Designing a minibinder for a hemerythrin-like protein

How does a small protein grip a surface where greasy and charged side chains sit side by side? The target here is a hemerythrin-like domain-containing protein from Thermogymnomonas acidicola. Its site mixes methionine, leucine and isoleucine with serine, glutamate and arginine, so a binder has to cover the nonpolar patches without stranding polar groups away from water.

Target sequence: MVRDHEEANRLLRDLLRAIDGGEIDIDLFERISVGLRRHIYAEEEDMFPRALQARPDLSAKVSGLEMEHASIWMLLDRVEGEIRRNEVVKAPKYVQEIYDILQAHNVQEEKDVYPVAGTDPPLASFRVPDGWVCRKLRRPASTGH

Starting binder, 69 residues: RSRRRELIRRLRELLEELIRIAEELGLDEMKDFANGALDTIDRIPDSEARRIVRHLKIFIEYFKDRARQ

This is the structural model for those sequences.
Amino acid sequence: MVRDHEEANRLLRDLLRAIDGGEIDIDLFERISVGLRRHIYAEEEDMFPRALQARPDLSAKVSGLEMEHASIWMLLDRVEGEIRRNEVVKAPKYVQEIYDILQAHNVQEEKDVYPVAGTDPPLASFRVPDGWVCRKLRRPASTGH
Amino acid sequence: RSRRRELIRRLRELLEELIRIAEELGLDEMKDFANGALDTIDRIPDSEARRIVRHLKIFIEYFKDRARQ
Repeated sequence: MVRDHEEANRLLRDLLRAIDGGEIDIDLFERISVGLRRHIYAEEEDMFPRALQARPDLSAKVSGLEMEHASIWMLLDRVEGEIRRNEVVKAPKYVQEIYDILQAHNVQEEKDVYPVAGTDPPLASFRVPDGWVCRKLRRPASTGH
Repeated sequence: RSRRRELIRRLRELLEELIRIAEELGLDEMKDFANGALDTIDRIPDSEARRIVRHLKIFIEYFKDRARQ
């Protein structure tokens, strides 16, 4: 999981550098988006449950981290929507917000949660199911987004 | 003192707005988070409160944009 944070940060810095040069690197963004969504899935469906089983008193911390996952998820959706419509207007701002959120977010996970969760499967072993959304955005299947 | 009071007042307003939106949309986990934060609001450190406010603004803007569709 820590290596996943380092890779995401590296790719986001590369994307932000390209944006400063006047260009959204769509292929790089899609790689970042797939990686972040898989990472969030692995945390919320595997790692966080293991941490809470060992330390139930972390529930408030985990809930706050899941709120930040929802922010990242929604910002990724906004960037993808702009790319799909070929109307890249606010996407650079959204990418910067994703990066900024992750800096404090990753430190809190690495400090307070990862040490109690135990050994993680490789990130590549996780596949995000169709229709899965992070916990804070989950709705009844028939009425919500 | 007065900076914290204003921060907590702002946080409370945004949490209450999020609860209304989450209730309407059936976002039970989001609603539970917001209620939990309200229950403990006086114990939230300033730095955490500022982070929560940032995210609440993102959520509320996102959901307001979608309500227009």

All structures and binding effects here come from computation, with no measurement behind them.

The binder's third helix lies along the target stretch from M67 to R78, while its second helix and the preceding loop meet target R135 to R139. Each candidate adds script-chosen mutations to the best binder so far, called the reference, and is compared with it. Mutated positions always belong to the binder.

1. L27→V/F63→W. Predicted affinity falls sharply. In the starting design, loop residue L27 rests against target L137 and R139, while F63 on the third helix only grazes the target. The candidate has no reliably modelled binding position, so the shorter loop side chain and the bulkier ring cannot be judged separately.

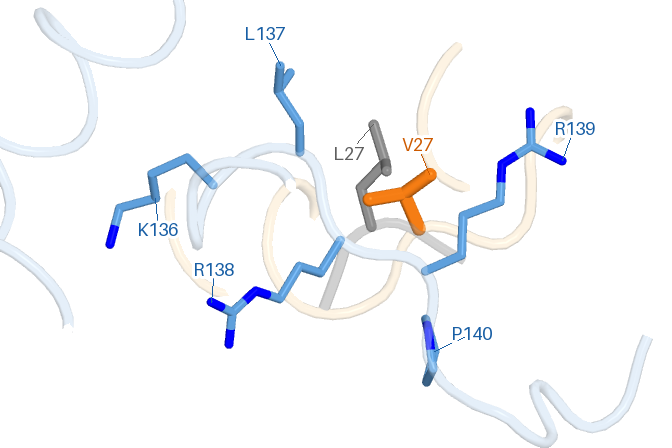
L27→V near target K136 to P140, with the old side chain in gray, the new one in orange and target residues in blue. In every panel, a dashed line is a polar contact in that particular model; the text goes by what most predictions agree on, which may be fewer bonds.

2. E48→D/F59→T. Predicted affinity rises. Position 48 makes no lasting contact in either form. F59 lies across target M67, A70, S71 and M74, whereas the smaller threonine keeps M74 and hydrogen-bonds to S71. Offering that serine a polar partner plausibly helps, though packing also shifts elsewhere, with binder F63 settling against M74. Both mutations enter the reference.

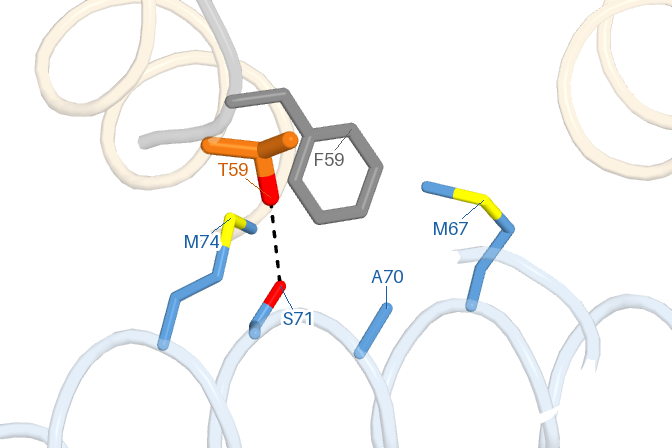
F59→T with target M67, A70, S71 and M74.

3. L25→D/E29→M/F63→W. Predicted affinity is lower. D25, on the first helix, trades a backbone hydrogen bond to target R139 for a salt bridge, and W63 extends to target L137. On the second helix, M29 still touches target R135 and K136 but loses the salt bridges to them. Binder R51 also loses its hydrogen bond to target Q108. No single cause stands out.

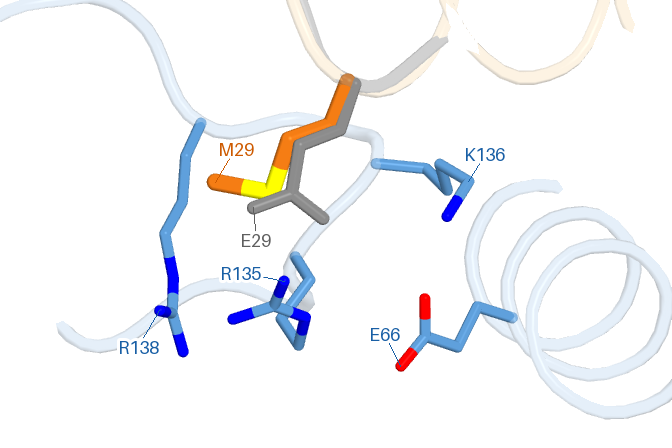
E29→M with target E66, R135, K136 and R138.

4. L27→W/R54→Y. This pair brings a steep drop in predicted affinity. The reference has L27 against target L137 and R54, on the third helix, in a salt bridge with target D100. With aromatics at both positions, no dependable complex emerges. The loop may tolerate little besides leucine, but neither change at 27 comes alone.

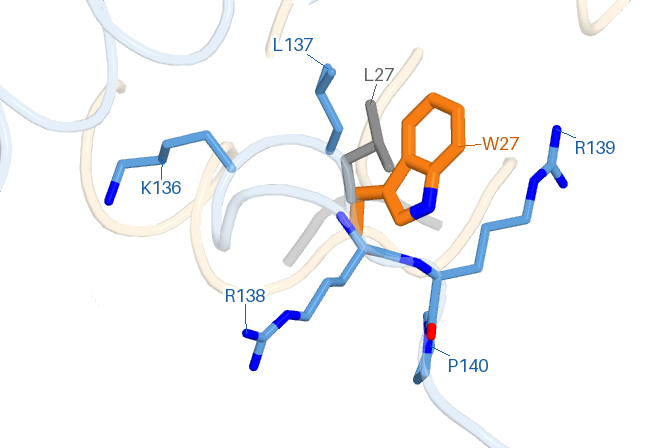
L27→W with target K136 to P140.

5. L25→E/H55→N. Predicted affinity is much higher. E25 keeps the backbone hydrogen bond to target R139 and adds a salt bridge, a combination that aspartate did not achieve. On the third helix, H55 only leans on target M67 and E68, while asparagine hydrogen-bonds to the M67 backbone and to S71. Either improvement in polar pairing could explain the gain, and this candidate becomes the reference.

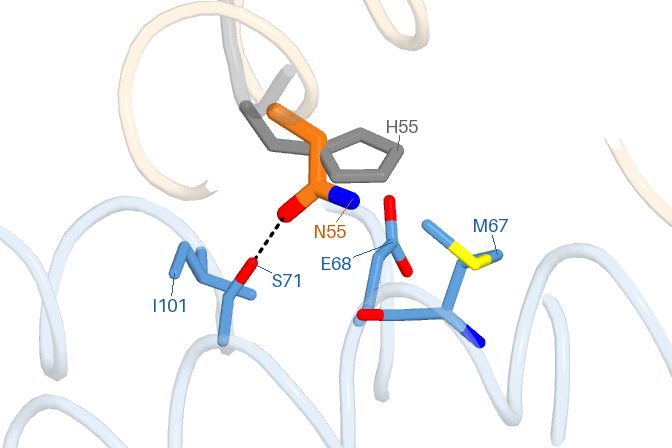
H55→N with target M67, E68, S71 and I101.

6. E29→G/F63→W. Predicted affinity is essentially unchanged, and the reference stays. Glycine gives up the salt bridges to target R135 and K136, but also removes a negative charge near target E66, so the effects may cancel. W63 covers target M74 as phenylalanine does. Its tolerance here points suspicion toward L27→V in the first candidate.

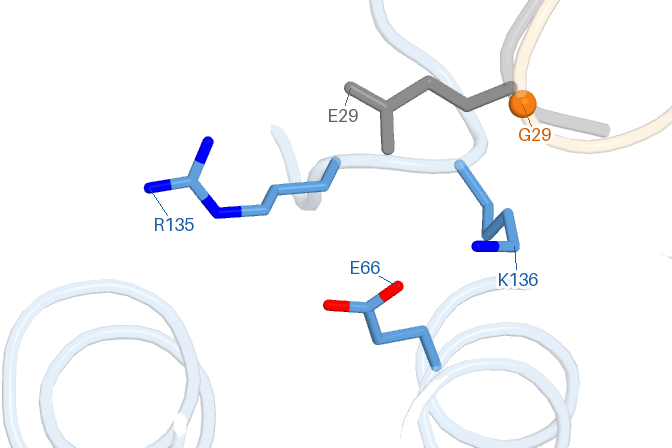
E29→G with target E66, R135 and K136.

7. E29→Q/R66→Q. Predicted affinity holds about level. Q29 retains contact with target R135 and K136 without the charge. Q66, on the third helix, removes a positive charge near target R139 and just brushes R78. Relieving these repulsions brings no net benefit, so neither mutation is kept.

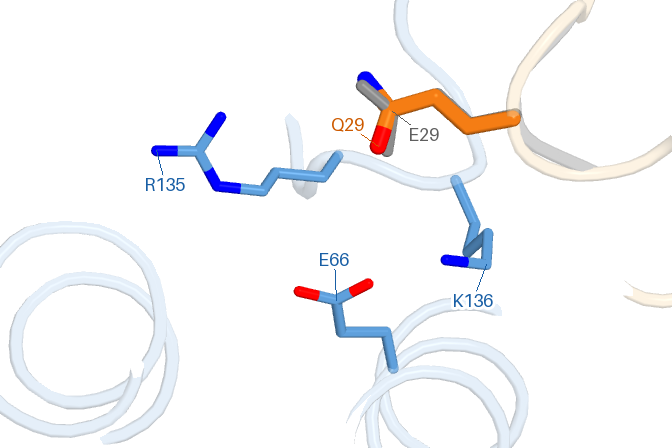
E29→Q with target E66, R135 and K136.

8. E29→R/Y62→F/F63→M. There is little change in predicted affinity, and the reference stands. R29 still lies against target R135 and K136, despite the like charge of nearby R138. F62 keeps target M74 and R78 and adds L75 and Y94, while M63 makes only glancing contact with M74. Position 29 appears permissive even toward a reversed charge.

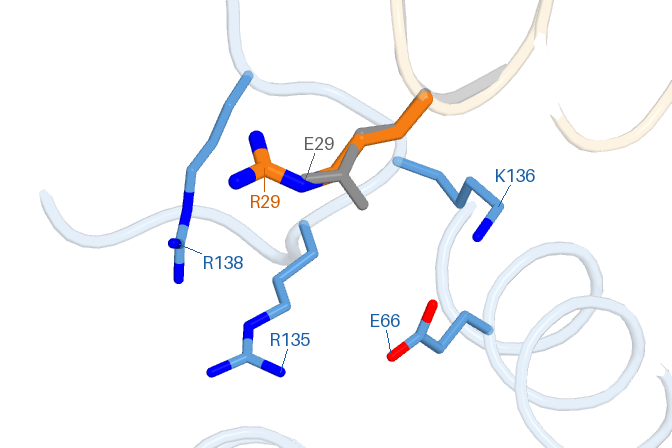
E29→R with target E66, R135, K136 and R138.

9. E25→W/M30→E. Predicted affinity plunges. Tryptophan cannot form the salt bridge that E25 makes with target R139, and glutamate puts a charge where second-helix M30 touches the nonpolar target M67. Both could be costly, but the modelled complex is too uncertain to show new contacts.

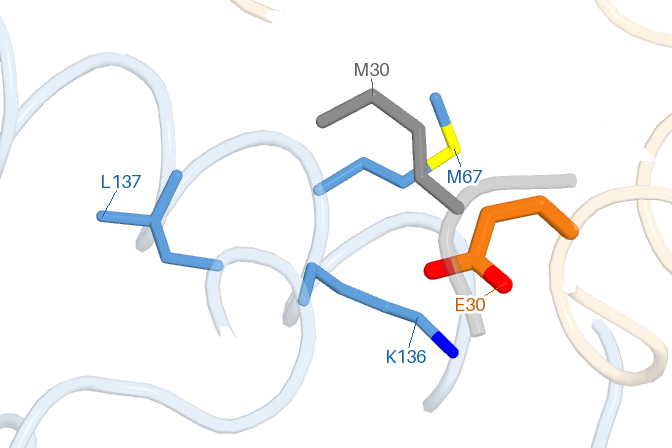
M30→E with target M67, K136 and L137.

10. F33→M/I58→Y. Predicted affinity is far lower. F33, on the second helix, covers target S63, G64 and M67. Methionine keeps M67 and reaches K136 but leaves the small residues, which may suit a flat ring better. On the third helix, Y58 loses isoleucine's contact with target L75. Hydrogen bonds from binder R51, N55 and Y62 disappear too, suggesting a wider disturbance.

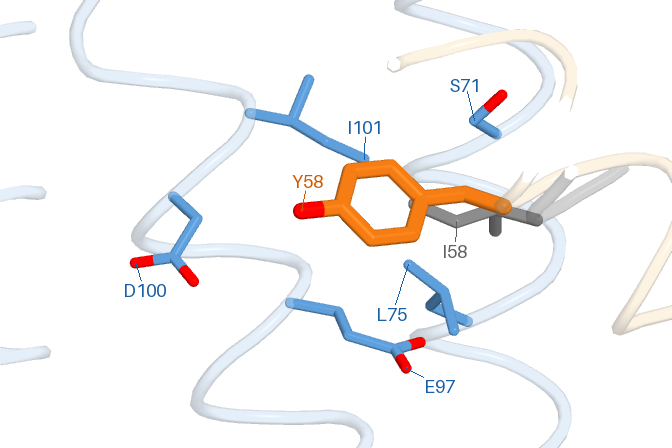
I58→Y with target S71, L75, E97, D100 and I101.

11. Y62→M/F63→D. Predicted affinity declines. M62 touches the same target residues as the tolerated F62, but D63 no longer holds target M74. Binder N55 also exchanges its hydrogen bonds to target M67 and S71 for one to E68. Charge beside the methionine is a plausible culprit, though it is not tested alone.

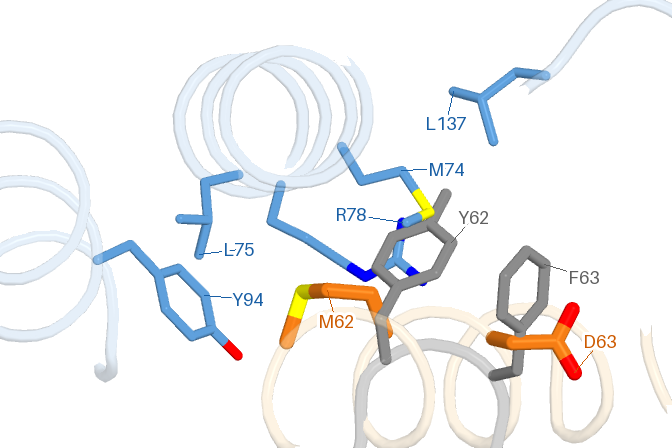
Y62→M/F63→D with target M74, L75, R78, Y94 and L137.

12. F33→V/R54→H. A large fall in predicted affinity follows. Like methionine, valine at 33 touches target M67 and K136 but leaves S63 and G64, and binder N55 again loses its bond to the M67 backbone. H54 makes no stable contact, but R54 only skims the target in this reference, so the missing ring at 33 seems the likelier cause.

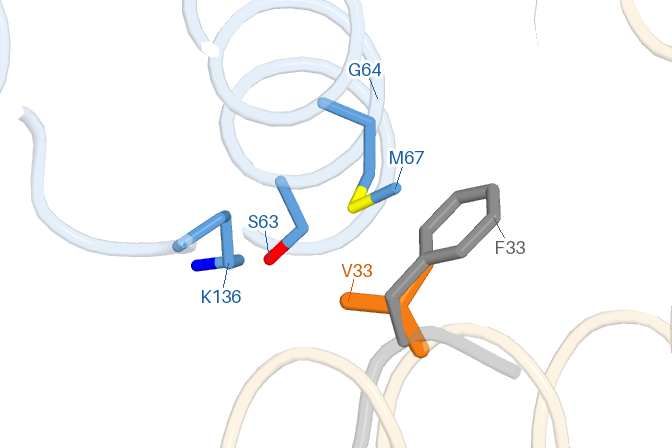
F33→V with target S63, G64, M67 and K136.

13. R54→E/N55→D/R66→M. Predicted affinity falls. D55 still hydrogen-bonds to target S71, but it lacks the amide hydrogen to donate to the M67 backbone and brings negative charge beside E68. E54 finds no partner, M66 scarcely reaches target R78, and binder R51 loses target Q108. The new acids probably suit this already acidic region poorly.

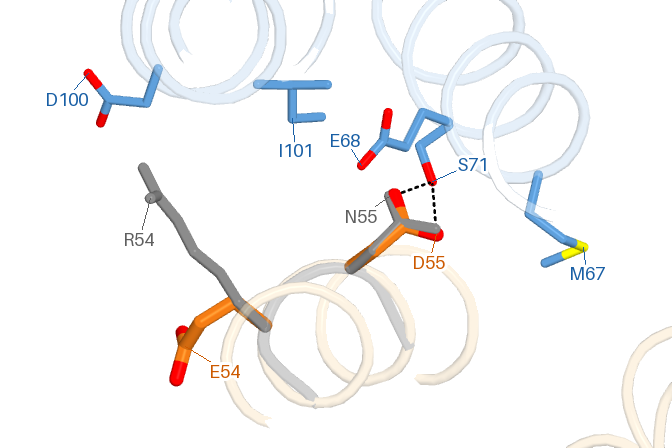
R54→E/N55→D with target M67, E68, S71, D100 and I101.

14. R54→F/T59→Q/F63→L. Predicted affinity is higher. Where arginine made only light contact, F54 lies against target E97 and I101. The longer Q59 keeps target S71 and M74 and takes over the M67 backbone hydrogen bond from binder N55, while L63 maintains contact with M74. Binder Y62 swaps its backbone bond to target R78 for a hydrogen bond to D77. Packing and polar reach may both contribute, and all three mutations join the reference.

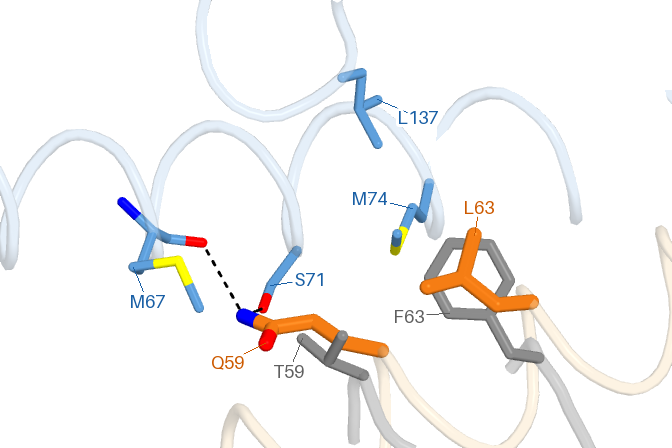
T59→Q/F63→L with target M67, S71, M74 and L137.

15. I58→L/L63→N. Predicted affinity goes down. I58 sits against target S71, L75 and E97, but its differently branched isomer only grazes them. Polar N63 similarly loosens contact with target M74, and binder E61 and Y62 lose hydrogen bonds to target R78 and D77, respectively. Shape seems to matter here along with hydrophobicity.

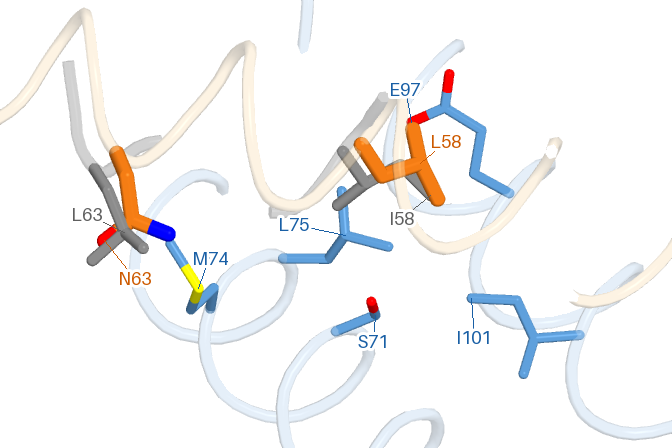
I58→L/L63→N with target S71, M74, L75, E97 and I101.

16. R51→Q/F54→K/I58→E. The loss in predicted affinity is large. Q51, on the third helix, gives up arginine's salt bridge to target E68 and hydrogen bond to Q108, and K54 loses target I101. E58 finds a salt bridge with target K93 but abandons L75 and sits near the like-charged E97. The new ion pair apparently cannot repay these losses.

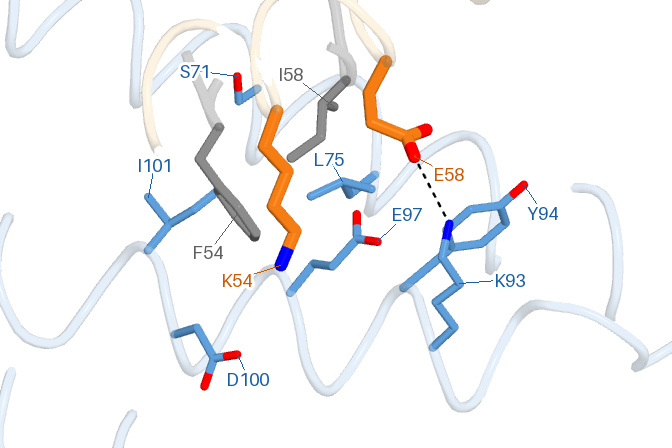
F54→K/I58→E with target S71, L75, K93, Y94, E97, D100 and I101.

17. I58→P/D65→E. Predicted affinity ends up lower. E65, on the third helix, preserves the salt bridge to target R78. P58 has no lasting target contact, and binder F54 and N55 lose packing as well. Proline lacks the backbone hydrogen that a helix needs, so local distortion is a reasonable explanation.

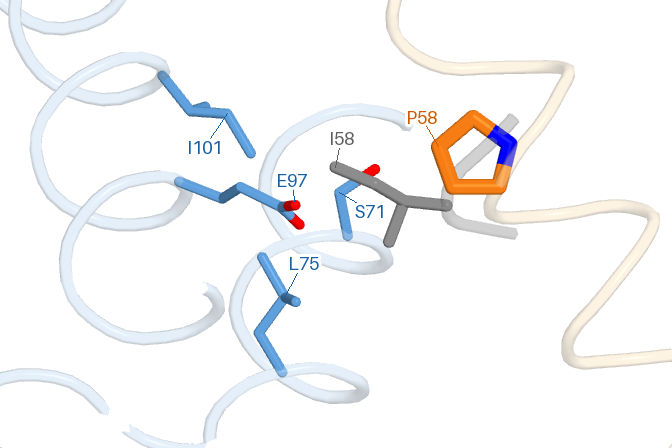
I58→P with target S71, L75, E97 and I101.

The best design is candidate 14, which carries L25→E/E48→D/R54→F/H55→N/F59→Q/F63→L relative to the start. Its predicted affinity is far higher than the starting binder's, and its interface is modelled with confidence.

Final binder: RSRRRELIRRLRELLEELIRIAEEEGLDEMKDFANGALDTIDRIPDSDARRIVFNLKIQIEYLKDRARQ

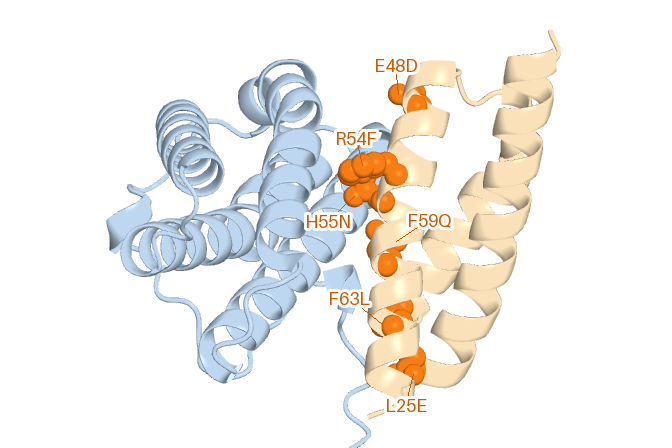
The final complex, with the target in pale blue, the binder in pale orange and side chains that differ from the start as orange spheres.

What does this target want? Because the mutations come in groups, each position's role is an inference. The predictions favor neutral hydrogen-bonding side chains at binder positions 55 and 59, facing target S71 and the M67 backbone. Around them, they favor nonpolar packing: phenylalanine at 33 over target S63 and G64, isoleucine at 58 against L75, phenylalanine at 54 against I101, and a hydrophobic residue at 63 beside M74. Binder L27, M30 and Y62 extend this packing, although phenylalanine also serves at 62.

The favored charges are glutamate at binder position 25 for target R139, arginine at 51 for E68, and an acid at 65 for R78. Position 29 seems fairly free despite its salt bridges. The predictions discourage replacing binder L27, F33 or I58, placing acids at 30, 54 or 55, and putting polar side chains at 63.